Reading a nanobody interface with an Actinotignum amidohydrolase

The target is an amidohydrolase family protein from Actinotignum. Its site combines helical segments with several loops, and the binder is a nanobody (VHH).

Target sequence: MLELIDTHFHVWDLDTQDLPWLATTDGSITRTWTFDQLLEAYRQQEDINFRGAVVVEADTADAAQEVELTKERRAAHPEILGAVLRTDLTENTQLPEGIVGIREPLHIDSQPRGRCLEEGFLAGLAQLAQHGLTFDACIRVGELSDLYQAAAQVPEARIVIDHLGNVESLDTPYRDAMTQLASLPNVFCKVSGLPNTDNTANEGILSFVTELFGTTRLMYASNWPVVSLYSSFVENLALLRGFYGDDADIFHRTAQRCYGL

Starting nanobody: QVQLVESGGGVVQPGRSLRLSCAASGFSLSRYANGWYRQAPGKQRELVASITLVDGDLNYADSVKGRFTISRDNSKNTMYLQMNSLKPEDTAVYYCATFEVRGGGPKIYWGQGTQVTVSS

Structure prediction before any mutation:
Amino acid sequence: MLELIDTHFHVWDLDTQDLPWLATTDGSITRTWTFDQLLEAYRQQEDINFRGAVVVEADTADAAQEVELTKERRAAHPEILGAVLRTDLTENTQLPEGIVGIREPLHIDSQPRGRCLEEGFLAGLAQLAQHGLTFDACIRVGELSDLYQAAAQVPEARIVIDHLGNVESLDTPYRDAMTQLASLPNVFCKVSGLPNTDNTANEGILSFVTELFGTTRLMYASNWPVVSLYSSFVENLALLRGFYGDDADIFHRTAQRCYGL
Amino acid sequence: QVQLVESGGGVVQPGRSLRLSCAASGFSLSRYANGWYRQAPGKQRELVASITLVDGDLNYADSVKGRFTISRDNSKNTMYLQMNSLKPEDTAVYYCATFEVRGGGPKIYWGQGTQVTVSS
Repeated sequence: MLELIDTHFHVWDLDTQDLPWLATTDGSITRTWTFDQLLEAYRQQEDINFRGAVVVEADTADAAQEVELTKERRAAHPEILGAVLRTDLTENTQLPEGIVGIREPLHIDSQPRGRCLEEGFLAGLAQLAQHGLTFDACIRVGELSDLYQAAAQVPEARIVIDHLGNVESLDTPYRDAMTQLASLPNVFCKVSGLPNTDNTANEGILSFVTELFGTTRLMYASNWPVVSLYSSFVENLALLRGFYGDDADIFHRTAQRCYGL
Repeated sequence: QVQLVESGGGVVQPGRSLRLSCAASGFSLSRYANGWYRQAPGKQRELVASITLVDGDLNYADSVKGRFTISRDNSKNTMYLQMNSLKPEDTAVYYCATFEVRGGGPKIYWGQGTQVTVSS
């Protein structure tokens, strides 16, 4: 029986929320997604004790609305163990209540290059650390070296690299940046966002990051329902279970330490 | 280098048909989701039809359902849009697209576009 925490999923209600980025997808996830659907997806899996999941902001047009909806969803679903919500970091960041972390998307076109190196951003990271909160870094693969510099300057901040750093391939710049990031004890990584339909290539990426971070700083993340744009929820989970076995760190204990669950 | 080249656009009368082609080079269409978008003058680009990566499911905008058919020939690395029963509202520049999606979001590769004009 695998004890499992899913560290990264999204939900949204298209009757009430606006997600402009959906217009740039193939349309397959342009509908309402609920936590009950994720629960059902895990019930269909063999030998899994689903302990719960961490909801992550979905780049909605109205972040304050998402905060309020998240409170309602968590009240209805105790299996939502934590929330990583949206606010932009400043010297005096306004933090939502009841969160385990913050995500300010660093990968979207509206974000300038070098955003995570700005003094206000770094001060915001230090503020998160004072409140025991993580920062989920979803960043362009070419800016992973900037993330290293930011994380090194604020060693008290807990940084979570989303989606393997949005890896495209194991090229030299990616390998160098991830090696630097893994040298910092305050950096964790979510194992999601594998970019290939070829699982041999995906296992190469898994071997590389596992050598760097170890299982004590890697966490399983489904990225459901966004995962269906590039892979399969079922096949991705099966790949990770096959590669790691039912490793208690990757699928459970690392998430508990990282997010205080 | 990823390239997408559309062909088959033109001027047609209402009720007629056109078939658009999108030839891909530098990558295999079967490794990505693919689609057709269109942009009418003064409007935003909108998704017309797509083929998903994982299941190969076909999606259509409501305005074209039953009239348009998307298909892909993997051996020729070419995607098609069969457009039947054309209406003046279908007048637009049509773009083929390949959707490279990471956990952090979509990255879209666009063709240059081909004009379709349905004259009333």

Numbering runs sequentially along each chain and follows no antibody scheme. All structures and changes in binding described here are computed predictions, unconfirmed by experiment.

At the start, the nanobody's Tyr37, Leu47, Ser50 and Phe99 meet the target's Ala23–Asp26 stretch. Its second binding loop, CDR2, rests on target Tyr230, while the third, CDR3, reaches target His107, Asn166 and Leu229. Each step edits the working design, the best nanobody so far.

What happens with Val54→Leu in CDR2 and Val101→Ile in CDR3? The pair is predicted to be damaging and is dropped. Val54 lies against target Tyr230 and Ser231, and Val101 against target Leu229 and Tyr230. The variant cannot be placed reliably, so its contacts are unknown and neither edit can be singled out.

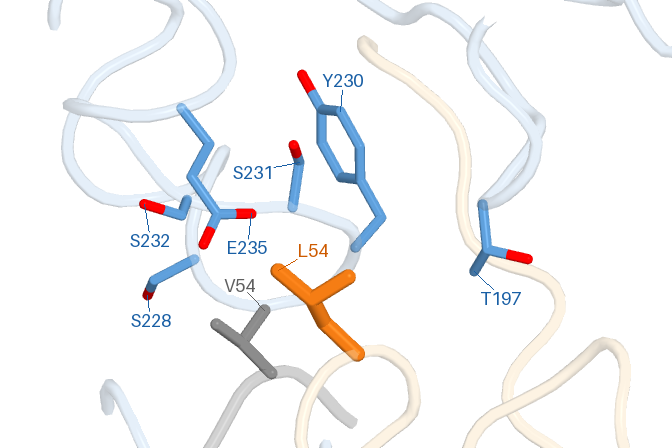
Val54→Leu near target Tyr230 and Ser231, with the old side chain gray, the new one orange and target residues blue. Here and below, any dashes link polar atoms that lie close in one sampled model; only those that persist from model to model count as bonds in the text.

How does CDR3 respond to Phe99→Ser with Gly104→Thr? This step is predicted to be damaging. Phe99 covers target Thr24, Thr25 and Asp26, while the Gly104 backbone hydrogen-bonds to target His107 and Asn166. No dependable pose emerges, though lost aromatic surface or a crowded loop could be responsible.

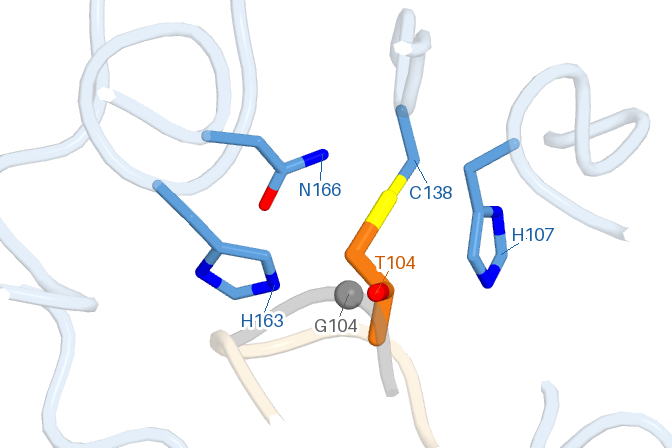
Gly104→Thr beside target His107, His163 and Asn166.

What about Gly104→Ala with Gly105→Asn? These edits are also predicted to be damaging. Beforehand, Gly104 makes its backbone bonds and Gly105 only grazes target His107; afterward, the arrangement is uncertain. Glycine allows backbone shapes that other residues resist, which may matter here.

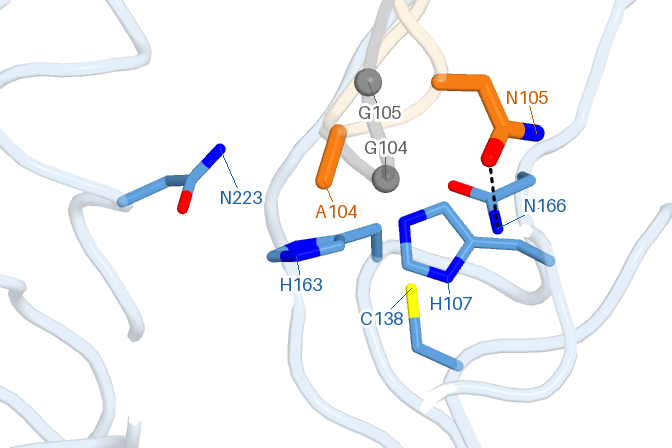
Gly104→Ala and Gly105→Asn near target His107, Asn166 and Asn223.

How does Val101→Ala fare alongside Gly103→Tyr? The combination is predicted to be damaging. It trims the side chain touching target Leu229 and Tyr230 and adds a ring where the nanobody backbone bonds to target His163 and Asn223. Without a trustworthy pose, lost packing and crowding both remain possible.

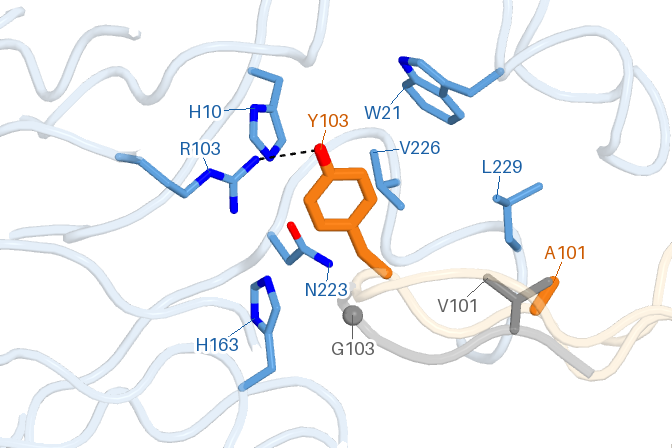
Gly103→Tyr and Val101→Ala among target His163, Asn223 and Leu229.

What does Gly105→Leu do alone? It is predicted to be tolerated, with no clear gain, and is not kept. Leucine settles against target His107 and Ile108, where glycine offers little, but nanobody Gly104 loses its backbone bonds to target His107 and Asn166. The gain and loss may cancel.

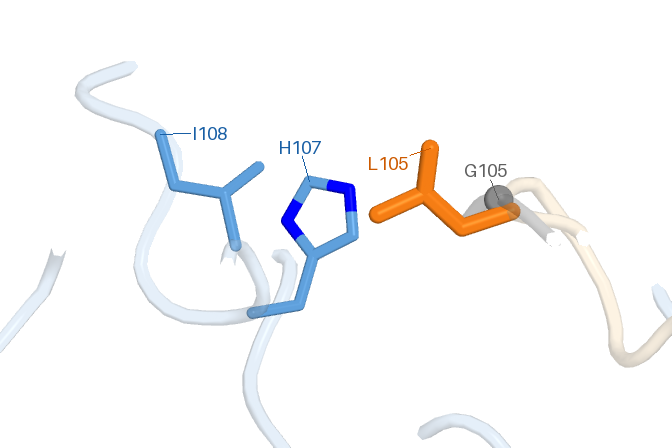
Gly105→Leu with target His107 and Ile108.

What follows from Val101→Asp? The edit is predicted to be damaging, so the starting sequence remains the working design. The variant has no reliable pose, but a charged group is plausibly a poor substitute for valine's nonpolar contact with target Leu229 and Tyr230.

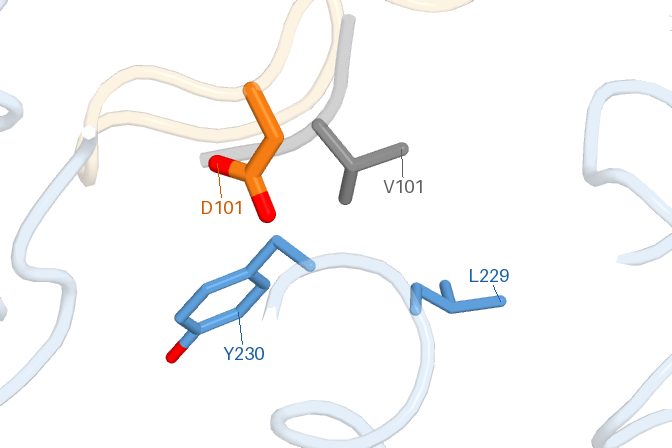
Val101→Asp laid onto the earlier pose, beside target Leu229 and Tyr230.

How do Arg102→Ser and Gly104→His affect the design? Together they are predicted to be damaging. Arg102 lies along target Glu168 and Pro195, and Gly104 supplies backbone bonds; the new contacts cannot be established. Every replacement of Gly104 so far accompanies a setback, though always with another edit.

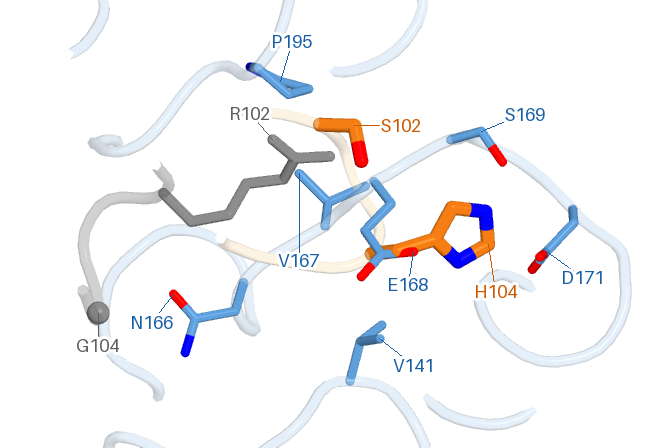
Gly104→His and Arg102→Ser laid onto the earlier pose, near target Asn166, Glu168 and Pro195.

What comes of Arg31→Asn in CDR1 with Ile108→Val in CDR3? The pair is predicted to be advantageous, and both edits enter the working design. Arg31 only brushes target Asn196, and asparagine makes no lasting contact. Nanobody residue 108 touches target Thr24 before and after. These contacts do not explain the gain.

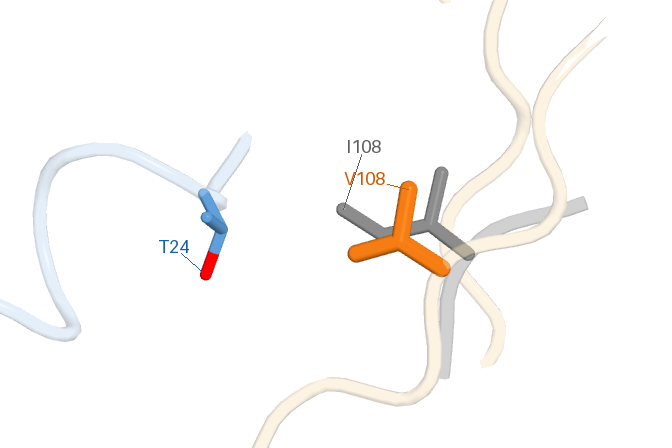
Nanobody Ile108→Val beside target Thr24.

How does Gly105→Leu fare in this background? Here it is predicted to be advantageous and is carried forward. Glycine has no steady partner, whereas leucine rests on target His107. Elsewhere, nanobody Leu47 picks up contact with target Asp26, and Gly103 loses its backbone bond to target His163. The added packing may outweigh that loss, and the same edit can evidently fare differently as the surrounding sequence changes.

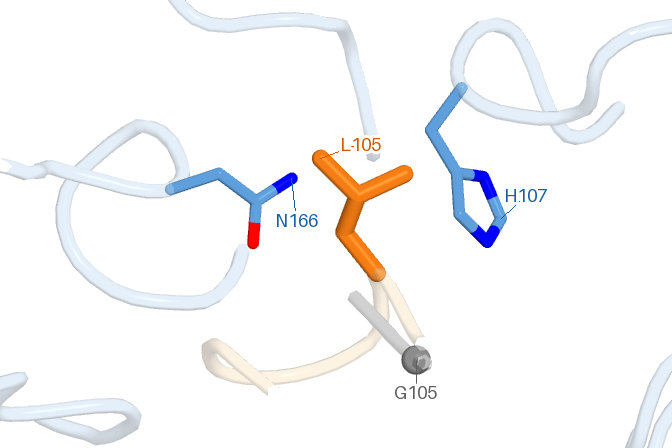
Gly105→Leu with target His107 and Asn166.

What is the effect of Val101→Tyr with Leu105→Tyr? This step is predicted to be strongly advantageous, and both tyrosines are kept. Tyr101 retains valine's contacts with target Leu229 and Tyr230, reaches Thr25, and hydrogen-bonds to the backbone and side chain of Asp26. Tyr105 keeps target His107, adds target Trp21 and Ile108, and hydrogen-bonds to Asp59. Nanobody Arg102 meanwhile loses contact with target Glu168.

Tyrosine offers a broad ring tipped with a hydroxyl, which probably suits these places where nonpolar surface borders an aspartate. Neither edit is tested alone, so the credit belongs to the pair.

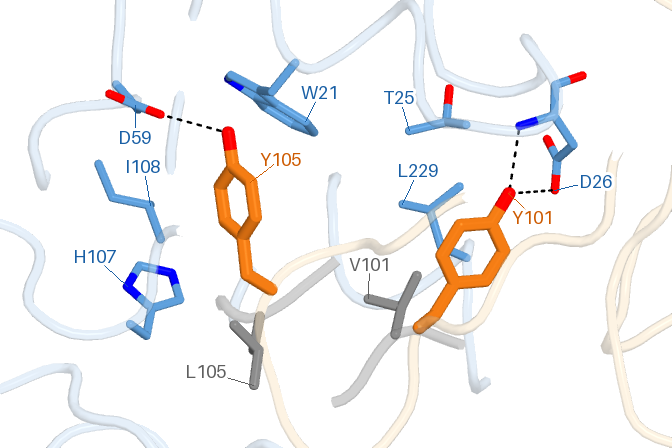
Val101→Tyr and Leu105→Tyr among target Trp21, Asp26, Asp59, His107 and Leu229.

What does Gly103→Glu bring? It is predicted to be damaging and is discarded. Glycine only skims target Asn166 and Glu168. Glutamate contacts target Arg140 and Val141, bonds to the Val141 backbone, and uses its own backbone to bond to Asn166. However, it sits near the like charge of target Glu168, and nanobody Tyr101 loses its hold on target Thr25 and Asp26. Those costs appear to outweigh the gains, which include new packing elsewhere on target Gly27, Ser28 and Val226.

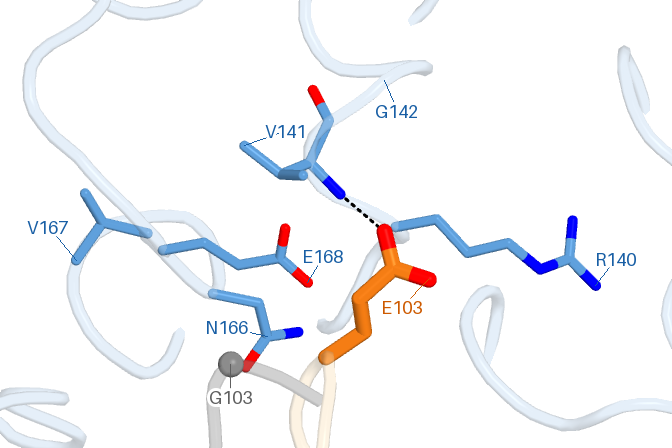
Gly103→Glu near target Arg140, Val141, Asn166 and Glu168.

How does the loop take Gly103→Leu with Pro106→Leu? The pair is predicted to be severely damaging, leaving no convincing pose. In the working design, Gly103 makes little contact and Pro106 sits against target Trp21 and Thr25. Glycine and proline both influence backbone shape, so replacing them may displace the nearby tyrosines.

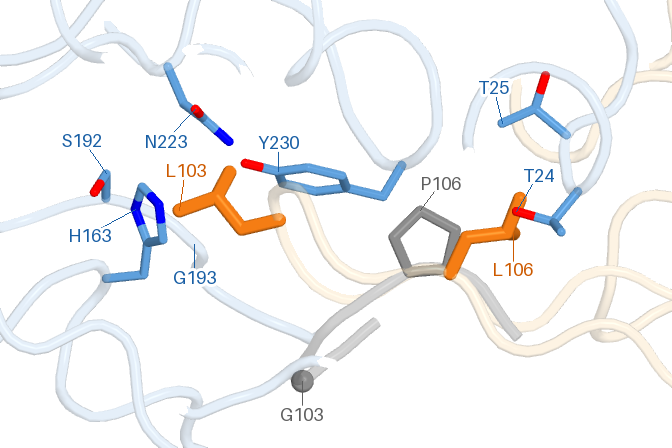
Gly103→Leu and Pro106→Leu laid onto the earlier pose, near target Thr25, His163 and Asn223.

What happens when Ala33→Val in CDR1 accompanies Phe99→Asn? These edits are predicted to be highly damaging. Both original residues touch target Asp26, and Phe99 also covers Thr24 and Thr25. The variant's placement is unresolved, but added bulk at 33 or loss of the ring at 99 could spoil this fit.

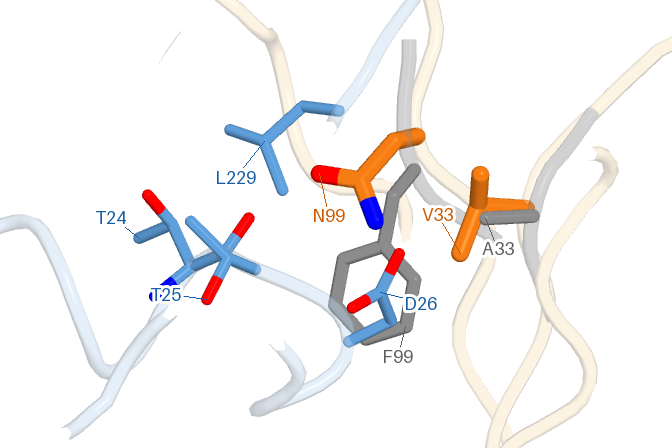
Phe99→Asn and Ala33→Val laid onto the earlier pose, beside target Thr24, Thr25 and Asp26.

How does CDR2 respond to Ser50→Phe? The edit is predicted to be severely damaging. Serine nestles against target Asp26 and hydrogen-bonds to its backbone. The new contacts are uncertain, but phenylalanine lacks the hydroxyl and is probably too large for the space.

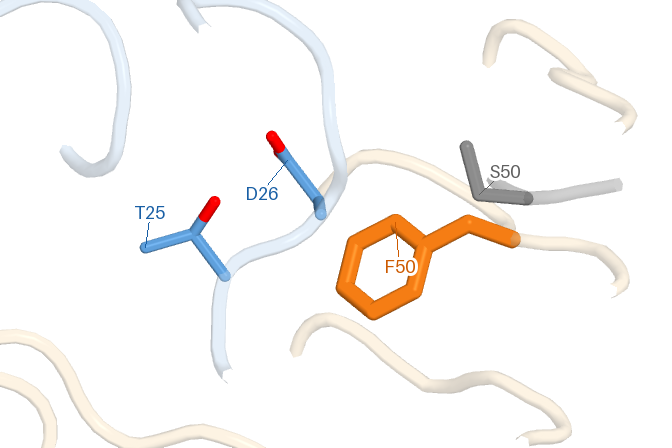
Ser50→Phe beside target Thr25 and Asp26.

What does Pro106→Ser change? It is predicted to be tolerated, and the working design keeps proline. Serine trades packing on target Trp21 and Thr25 for a hydrogen bond to the Thr24 backbone. Nanobody Arg102 gains a salt bridge to target Glu168, and Tyr37 gains packing on target Ala23, but Tyr105 loses target Trp21 and Ile108. The exchanges seem to balance.

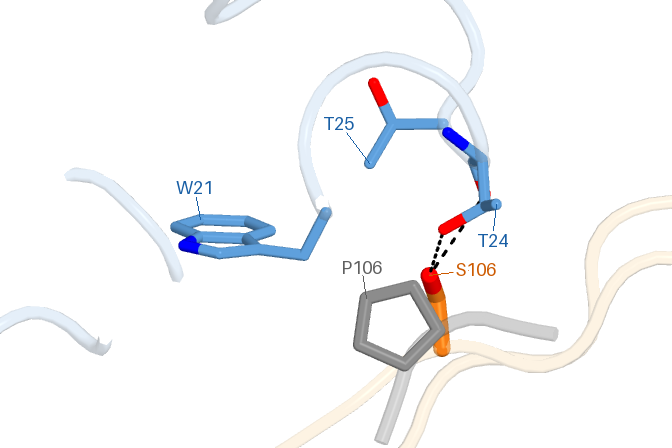
Pro106→Ser with target Trp21, Thr24 and Thr25.

The best design overall carries Arg31→Asn, Val101→Tyr, Gly105→Tyr (by way of leucine) and Ile108→Val. It is predicted to be far better than the start, and its interface is modelled with confidence.

Final nanobody: QVQLVESGGGVVQPGRSLRLSCAASGFSLSNYANGWYRQAPGKQRELVASITLVDGDLNYADSVKGRFTISRDNSKNTMYLQMNSLKPEDTAVYYCATFEYRGGYPKVYWGQGTQVTVSS

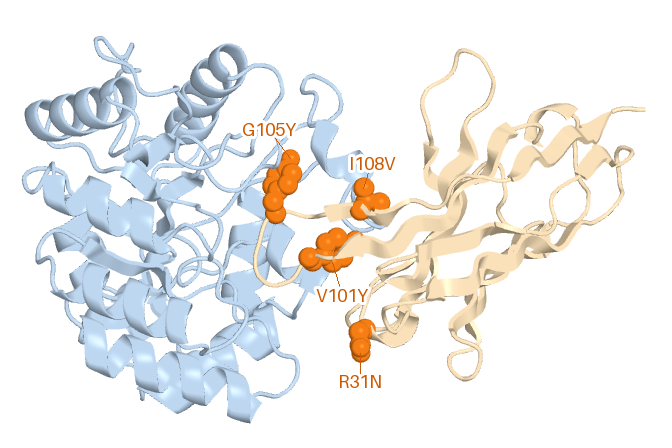
The whole final complex, with the target pale blue, the nanobody pale orange and side chains that differ from the start as orange spheres.

The predictions favor a binder that fits closely around the target's Ala23–Asp26 stretch, using small residues at 33 and 50, a hydroxyl at 50, aromatic rings at 37 and 99, and nonpolar side chains at 47 and 108. They also favor tyrosines together at 101 and 105, packing on target Leu229, Tyr230, Trp21 and His107 while bonding to Asp26 and Asp59. Nanobody Val54 adds packing on target Tyr230, and position 106 accepts proline or serine. The predictions argue against a bulky ring at 50 and acidic residues at 101 or 103. Keeping glycine at 103 and 104 looks safest, although the evidence for 104 comes only from paired edits.